The target is a zinc-finger domain-containing protein from Myxococcia: MMRLRDEQVRSLLNASRETRDVEIDCDDFLSLMAEYAEVRAEGRAVPEGLEKACAHERLCASCREELAALVEIVSGARR

The starting binder is an antibody Fv: VH: QVQLQESGAEVMKPGASVKISCKATGYTFTIYYTEWVKQRPGHGLEWIGEISPQNGKPYYNEKFKGKATFTADTSSNTAYMQLSSLTSEDSAVYYCARLFTVMDYWGQGTTLTVSS VL: DIELTQSPATLSVTPGDSVSLSCRASQSVDKYLHWYQQKSHESPRLLIKYASRLESGIPSRFSGSGSGTDFTLSINSVETEDFGMYFCQQSQQLPYTFGGGTKLEIK

The predicted pose of the binder on its target:
């Protein structure tokens, strides 16, 4: 039964990390923006590592505007 | 070219539900959010909410939570809005629009009439 | 919610006149203010985005200015096809909101 306590501890730590990292600021978004712009330009589903970027652009008009400009560049480069 | 084609006018009784469709053509459906907007005669425009094309997650204006439900079908490039428990206050024209940062293309509108 | 107040409610003009339509926000929307035209029995049409950026395909007689809380849509030398409703809309924060509209009508 020893291993059940370790798994319980890991589960609690993961849940705690997830609740603390629900939102990101604009600087954090900028660090993810290149990868996120490729996802948006291709119309792909948002990978788990980029869900906070997806949430941020709904809340921040300036970051959404910068994202749109980058998506346009990425889309043009793929042509 | 870019077009959002909405379903046709509906006449409904109070208490019923209705599902309005918005079919996208001429652009990649999954790049743009689909927005829903209400317009009553003699009233302005009200933003109902949007659905994310990437993950299907909706965002609702608090005023419309419980009234509107958004879905999208990426295989048919079609967004849907269901309105439940209809009342005369739901009689309006309903638009869909696409958005990356601004609502640049709009559907033709769906007129809903709710009467006894 | 950010309230947008448009004035005047109705503006009666003769073709050839130049006009300005006002939109005032209850709090700053920075430049994230957009203008739409809606003619009778039609859907809204985007005219101006980001306060002052003319949308592709819109005649250059339309222009926008302002930032923060006070915004203006200007039409230089109104043409007969310009009559209809004009709405401002903010995208600074959710929920997005619209002004009540200004009706531009022939005198």
């Amino acid at each position: 039964m020893m291993r059940l306590r370790d798994e319980q501890v890991r589960s609690l730590l993961n849940a705690s990390r997830e609740t603390r990292d629900v939102e990101i600021d604009c600087d954090d978004f900028l660090s993810l923006m290149a990868e996120y712009a490729e996802v948006r330009a291709e119309g792909r589903a948002v990978p788990e590592g980029l869900e906070k970027a997806c949430a941020h652009e709904r809340l921040c008009a300036s970051c959404r505007e910068e994202l749109a400009a980058l998506v346009e560049i990425v889309s043009g480069a793929r042509r | 070219q870019v077009q959002l084609q909405e379903s046709g006018a509906e006449v409904m009784k109070p208490g019923a539900s209705v599902k309005i469709s918005c079919k996208a053509t001429g652009y990649t459906f999954t790049i743009y959010y689909t927005e829903w907007v209400k317009q009553r005669p003699g009233h302005g425009l009200e933003w109902i909410g949007e659905i994310s094309p990437q993950n299907g997650k909706p965002y609702y204006n608090e005023k419309f939570k419980g009234k509107a439900t958004f879905t999208a079908d990426t295989s048919s490039n079609t967004a849907y809005m269901q309105l439940s428990s209809l009342t005369s206050e739901d009689s309006a024209v309903y638009y869909c629009a696409r958005l990356f940062t601004v609502m640049d293309y709009w559907g033709q509108g769906t007129t809903l009439t709710v009467s006894s | 919610d950010i309230e947008l107040t448009q004035s005047p409610a109705t503006l009666s003009v003769t073709p050839g006149d130049s006009v300005s339509l006002s939109c005032r926000a209850s709090q700053s929307v920075d430049k994230y203010l957009h203008w739409y035209q809606q003619k009778s029995h039609e859907s809204p049409r985007l005219l101006i985005k980001y306060a002052s950026r003319l949308e592709s395909g819109i005649p250059s007689r339309f222009s926008g200015s302002g930032s923060g809380t006070d915004f203006t849509l200007s039409i230089n030398s109104v043409e007969t096809e310009d009559f209809g409703m004009y709405f401002c809309q903010q995208s600074q924060q959710l929920p997005y909101t619209f002004g009540g509209g200004t009706k531009l009508e022939i005198k």

Binder residues carry HC or LC, for heavy or light chain, and are numbered sequentially along each chain. Residues without a prefix are the target's.

The site is mostly helical. HC grips R40, R58, R64 and a greasy patch at L67, A68 and V71, and reaches the loop from G43 to V46. LC covers A61, S62 and E65. Every structure and binding effect here is computed, not measured. We compare each candidate with the parent sequence, the best design so far.

## Candidate 1: two methionines

We begin with HC Y33M and LC Y50M, whose tyrosines rest on R58 and E65, respectively. Once these swaps are in, predicted affinity is about unchanged. HC M33 still touches R58, while LC M50 loses steady contact. Neither ring seems essential, and the parent stays.

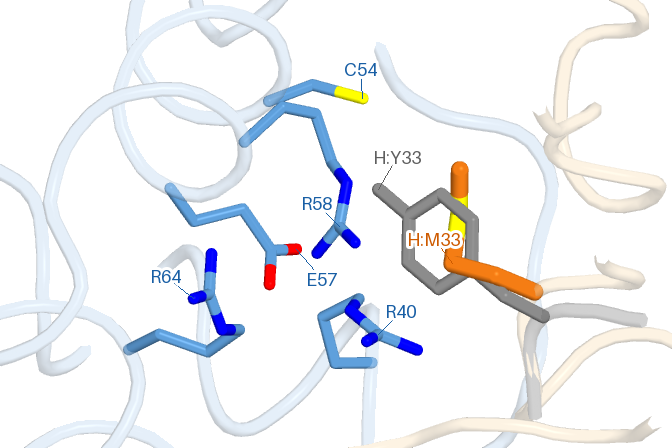
HC Y33M near R40, E57, R58 and R64, with the old side chain gray, the new one orange and target residues blue. Throughout, dashed lines are the polar contacts of just the one model drawn; only those that persist from model to model count as bonds in the text.

## Candidate 2: an amide in CDR-H3

HC F100Q replaces the ring lying against R40, L67, A68 and V71. Should we make it, modelled recognition continues much as before. Glutamine keeps only A68, but HC Y33 picks up E57 and R64, perhaps compensating. We keep phenylalanine.

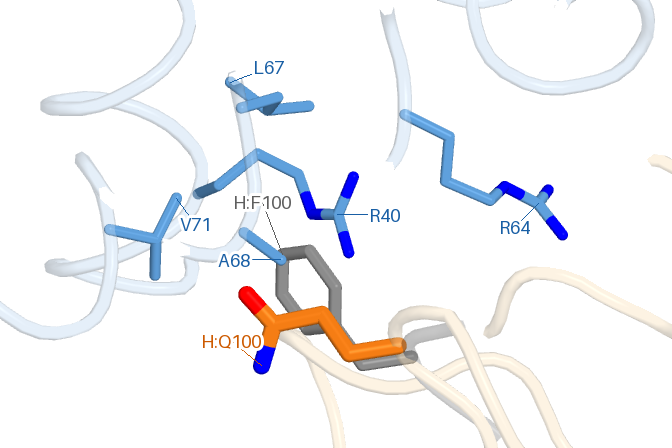
HC F100Q near R40, L67, A68 and V71.

## Candidate 3: shorter side chains

Next come HC Q54N, which leans on V46, and HC L99S, which grazes R64. The computed binding verdict: improved. HC N54 hydrogen-bonds to R40 and the R44 backbone, while HC S99 makes no steady contact. The shorter amide may suit the loop, though we cannot separate the swaps. Both enter the parent sequence.

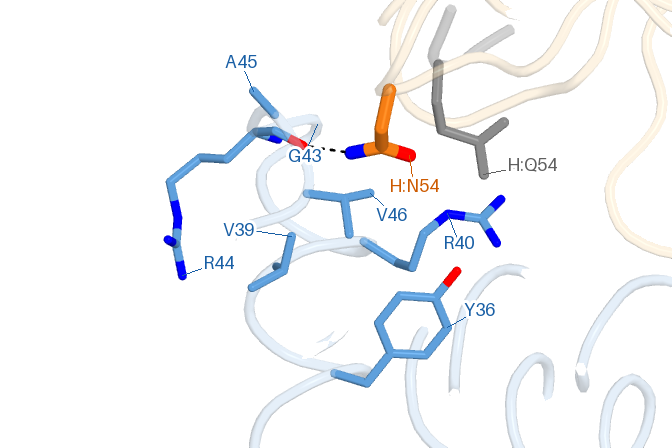
HC Q54N near R40, R44 and V46.

## Candidate 4: both CDR1 loops

Take HC I31F with LC Y32K. The isoleucine touches A41 and bonds to R40 through its backbone; the tyrosine covers A61, S62 and E65, hydrogen-bonding to the latter two. The pair is predicted to weaken binding greatly. No reliable complex emerges, so crowding and lost tyrosine contacts are only guesses. We drop both.

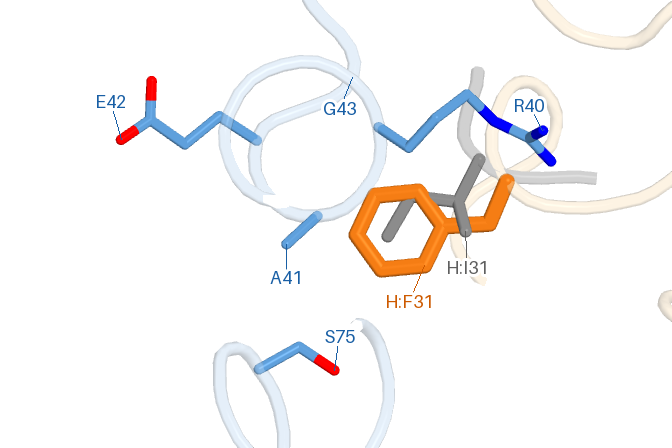
HC I31F near R40, A41 and G43.

## Candidate 5: leucine and tyrosine

HC K57L changes a residue without steady contact, and HC F100Y adds a hydroxyl to the ring on the greasy patch. With these in, expected affinity is lower. Tyrosine keeps the packing, and the HC L57 backbone bonds to R58, but LC S91 loses its backbone bond to R64. The contacts offer no clear cause, and the parent stands.

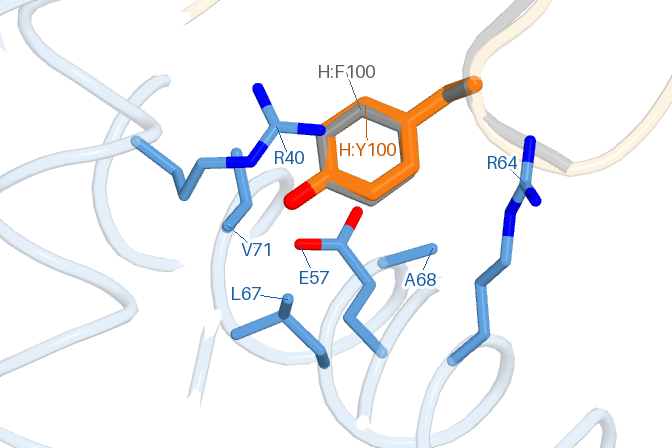
HC F100Y near R40, R64, L67 and V71.

## Candidate 6: arginine and tyrosine

Now HC F100Y, on that same patch, accompanies HC P53R, where proline brushes R40. Modelled recognition deteriorates. HC R53 bonds to the G43 backbone, but HC T30 loses its own bond there. Added positive charge may suit this arginine-rich surface poorly, though either swap could be responsible. Neither is kept.

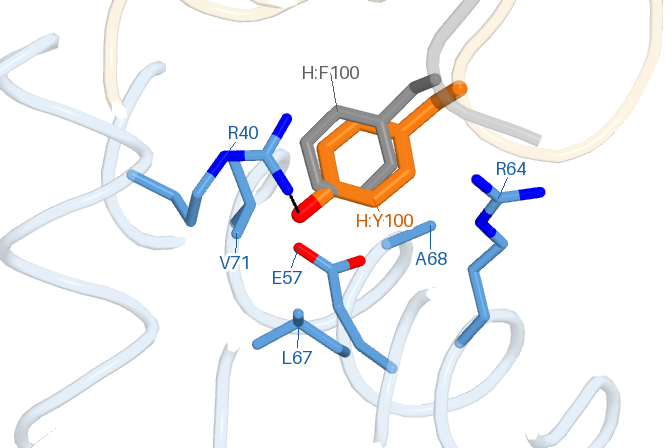
HC F100Y near R40, L67, A68 and V71.

## Candidate 7: a CDR-L3 hydroxyl

LC Y96F removes the hydroxyl from a ring now just skimming R64. The predicted verdict: improved. Phenylalanine hardly touches R64 either, but HC E35 gains a salt bridge to it, and HC Y33 shifts from R58 to E57 and R64. The benefit is probably indirect, through rearrangement around R64. This becomes the parent sequence.

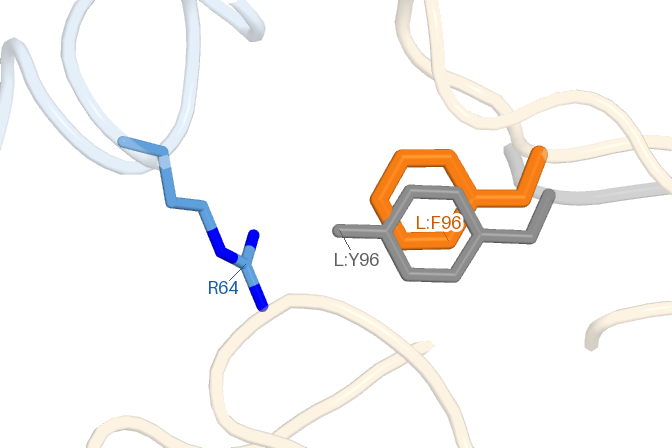
LC Y96F beside R64.

## Candidate 8: a CDR-H3 methyl

HC T101S trims a residue resting on R64. It leaves computed binding essentially unchanged. Serine still touches R64, so the methyl seems dispensable. The salt bridges from HC E35 and HC E50 to R64 vanish as other contacts return. Threonine stays.

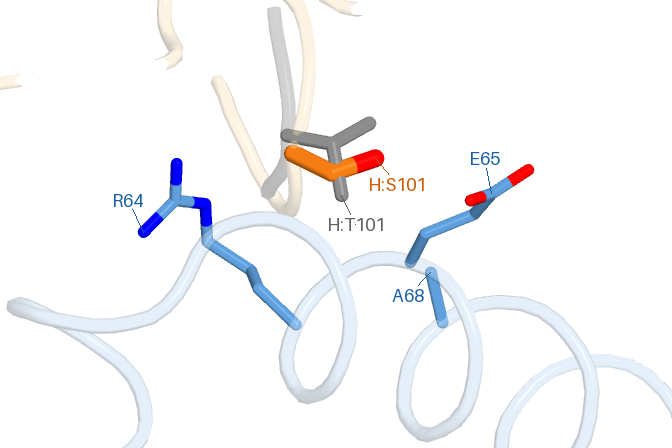
HC T101S near R64, E65 and A68.

## Candidate 9: two glutamates

HC P53E and HC S99E replace residues that lightly touch R40 and R64, respectively. Once they are in, predicted affinity is lower. HC E99 forms a salt bridge with R58, HC E53 finds no steady partner, and the bridges to R64 disappear. Unpaired charge or losing proline's rigidity may be the cost. We discard both.

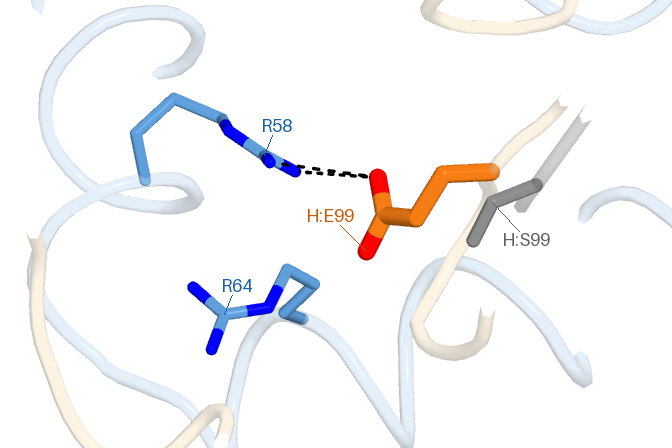
HC S99E near R58 and R64.

## Candidate 10: tyrosine alone

Here HC F100Y comes by itself, at the residue that covers the greasy patch and bonds to R64 through its backbone. Modelled recognition deteriorates sharply, with no trustworthy placement of the antibody. Since glutamine was tolerated, polarity alone is an unlikely explanation; the hydroxyl may make the rigid ring too long. The parent stays.

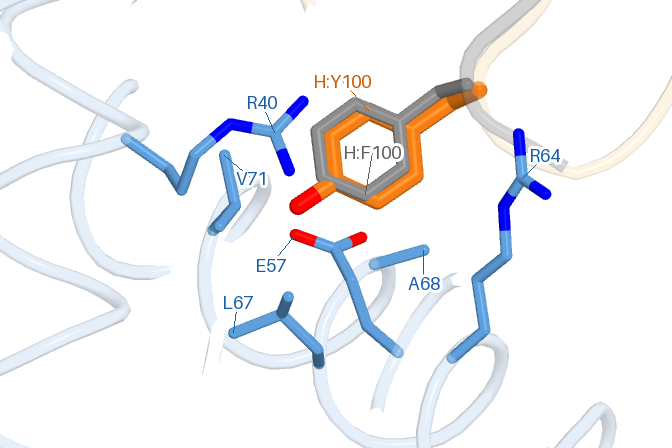
HC F100Y near R64, L67, A68 and V71.

## Candidate 11: two light-chain positions

LC Y32F removes the hydroxyl bonded to E65, and LC L94P replaces a leucine against R58. The computed verdict: much worsened. LC F32 keeps its packing without the hydrogen bond, and proline scarcely reaches R58. Either loss could matter, as could a reshaped loop. Neither swap survives.

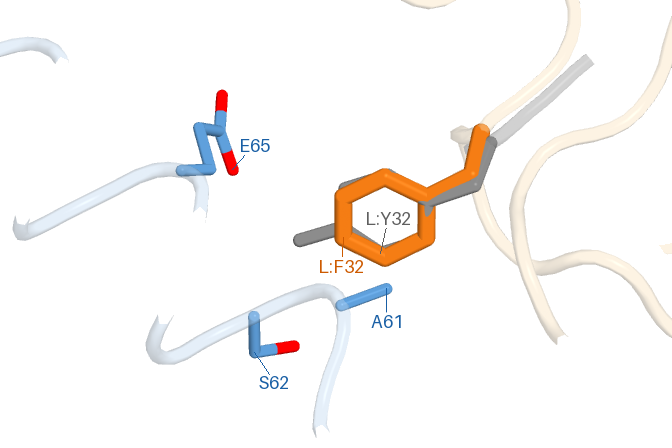
LC Y32F near A61, S62 and E65.

## Candidate 12: phenylalanine and histidine

We try HC S52F, where serine grazes C54 and R58, with LC Y50H, where tyrosine rests on E65. Together they strengthen predicted binding. HC F52 settles against R40 and C54, histidine keeps the E65 contact, and HC N54 bonds to the R44 and V46 backbones. The ring plausibly fills empty space, although its share is not isolated. Both join the parent sequence.

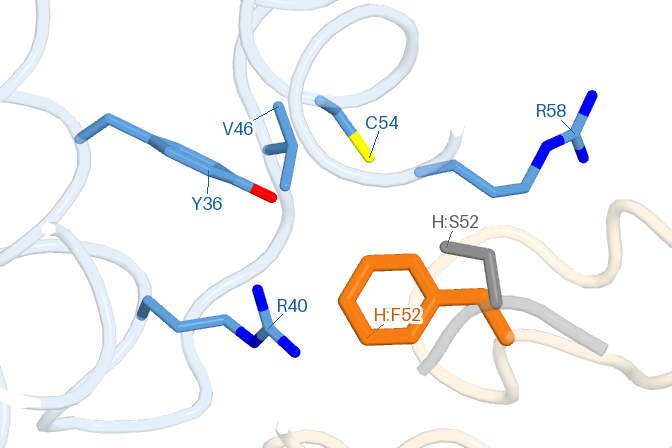
HC S52F near Y36, R40, C54 and R58.

## Candidate 13: a CDR-L1 isoleucine

LC V29I enlarges a residue with no steady target contact. With it in place, expected affinity is about the same. Isoleucine also stays off the target, which probably explains the result. The parent stands.

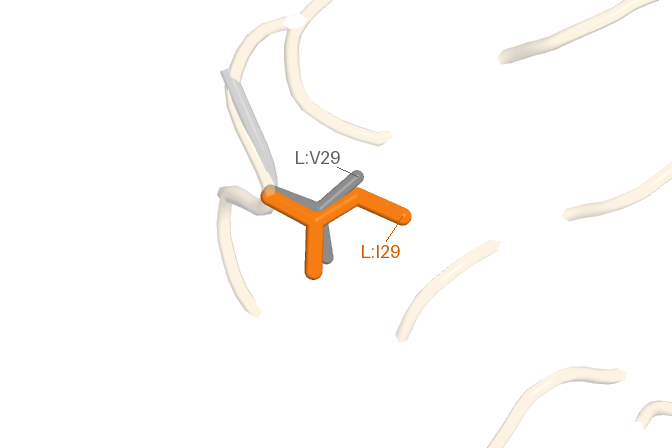
LC V29I, with no target residue close enough to draw.

## Candidate 14: glutamine and tyrosine

HC N54Q lengthens the amide holding the R44 and V46 backbones, while HC F100Y alters the ring on the greasy patch. Modelled recognition deteriorates severely, and no dependable complex appears. Tyrosine did this alone, so we learn little about glutamine. We keep neither.

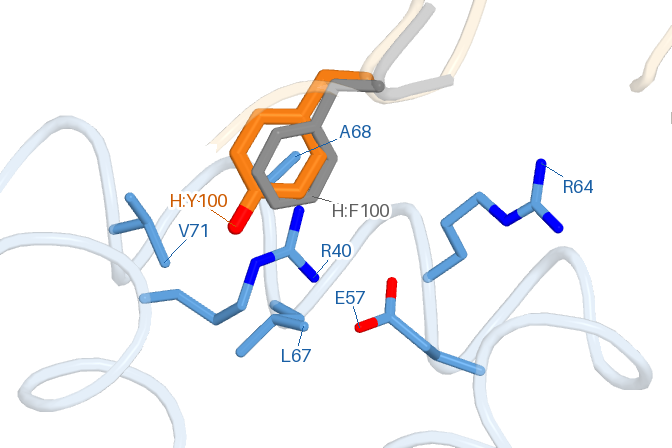
HC F100Y near R40, L67, A68 and V71.

## Candidate 15: isoleucine and glutamine

LC V29I, away from the target, now accompanies LC S91Q, where serine brushes A61. The predicted verdict: improved. Glutamine lightly touches A61 and R64, the HC K57 backbone bonds to R58, and LC H50 leaves E65. Isoleucine alone was neutral, which points to glutamine or the combination, though the contacts reveal little about why. We keep both.

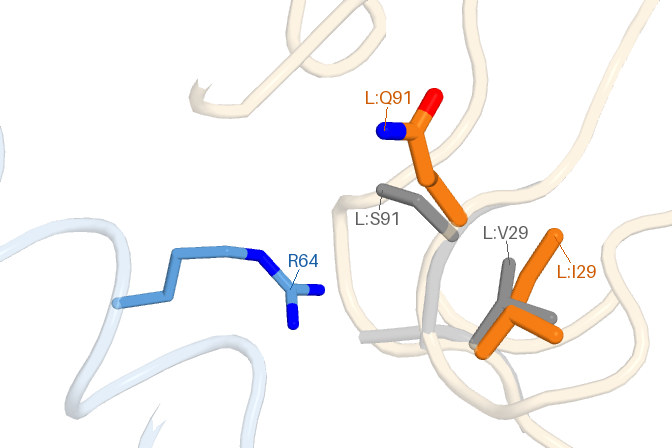
LC S91Q and LC V29I, shown with R64.

## What the target wants

Candidate 15 is the best overall, predicted to bind far better than the start. It carries HC S52F, Q54N and L99S, with LC V29I, Y50H, S91Q and Y96F.

Its sequence is: VH: QVQLQESGAEVMKPGASVKISCKATGYTFTIYYTEWVKQRPGHGLEWIGEIFPNNGKPYYNEKFKGKATFTADTSSNTAYMQLSSLTSEDSAVYYCARSFTVMDYWGQGTTLTVSS VL: DIELTQSPATLSVTPGDSVSLSCRASQSIDKYLHWYQQKSHESPRLLIKHASRLESGIPSRFSGSGSGTDFTLSINSVETEDFGMYFCQQQQQLPFTFGGGTKLEIK

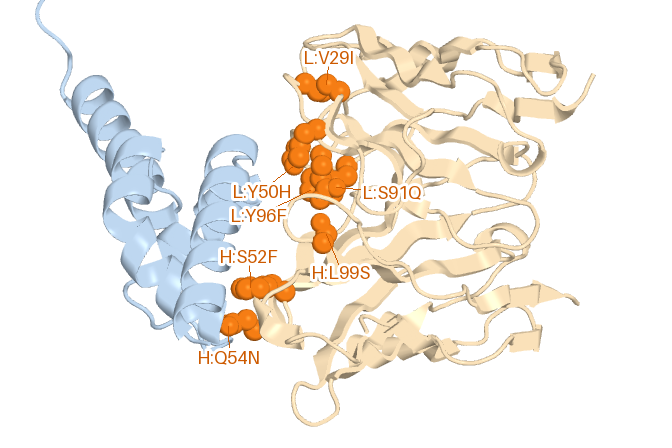
The final complex, with the target pale blue, the binder pale orange and changed side chains as orange spheres.

The predictions favor phenylalanine at HC 100 on the greasy patch, another at HC 52 against R40 and C54, and a short amide at HC 54 for the loop backbone. HC T30 and HC I31 hold the stretch from R40 to G43. Charge is paired where HC E50 meets R58 and LC K31 meets E65, and LC Y32 supplies both packing and a hydrogen bond to E65. Near R64, the models prefer phenylalanine to tyrosine at LC 96, while HC 101 accepts threonine or serine.

Above all, the predictions argue against tyrosine at HC 100. Replacing LC Y32 or putting charge at HC 53 also looks risky, although those swaps were only tried in pairs.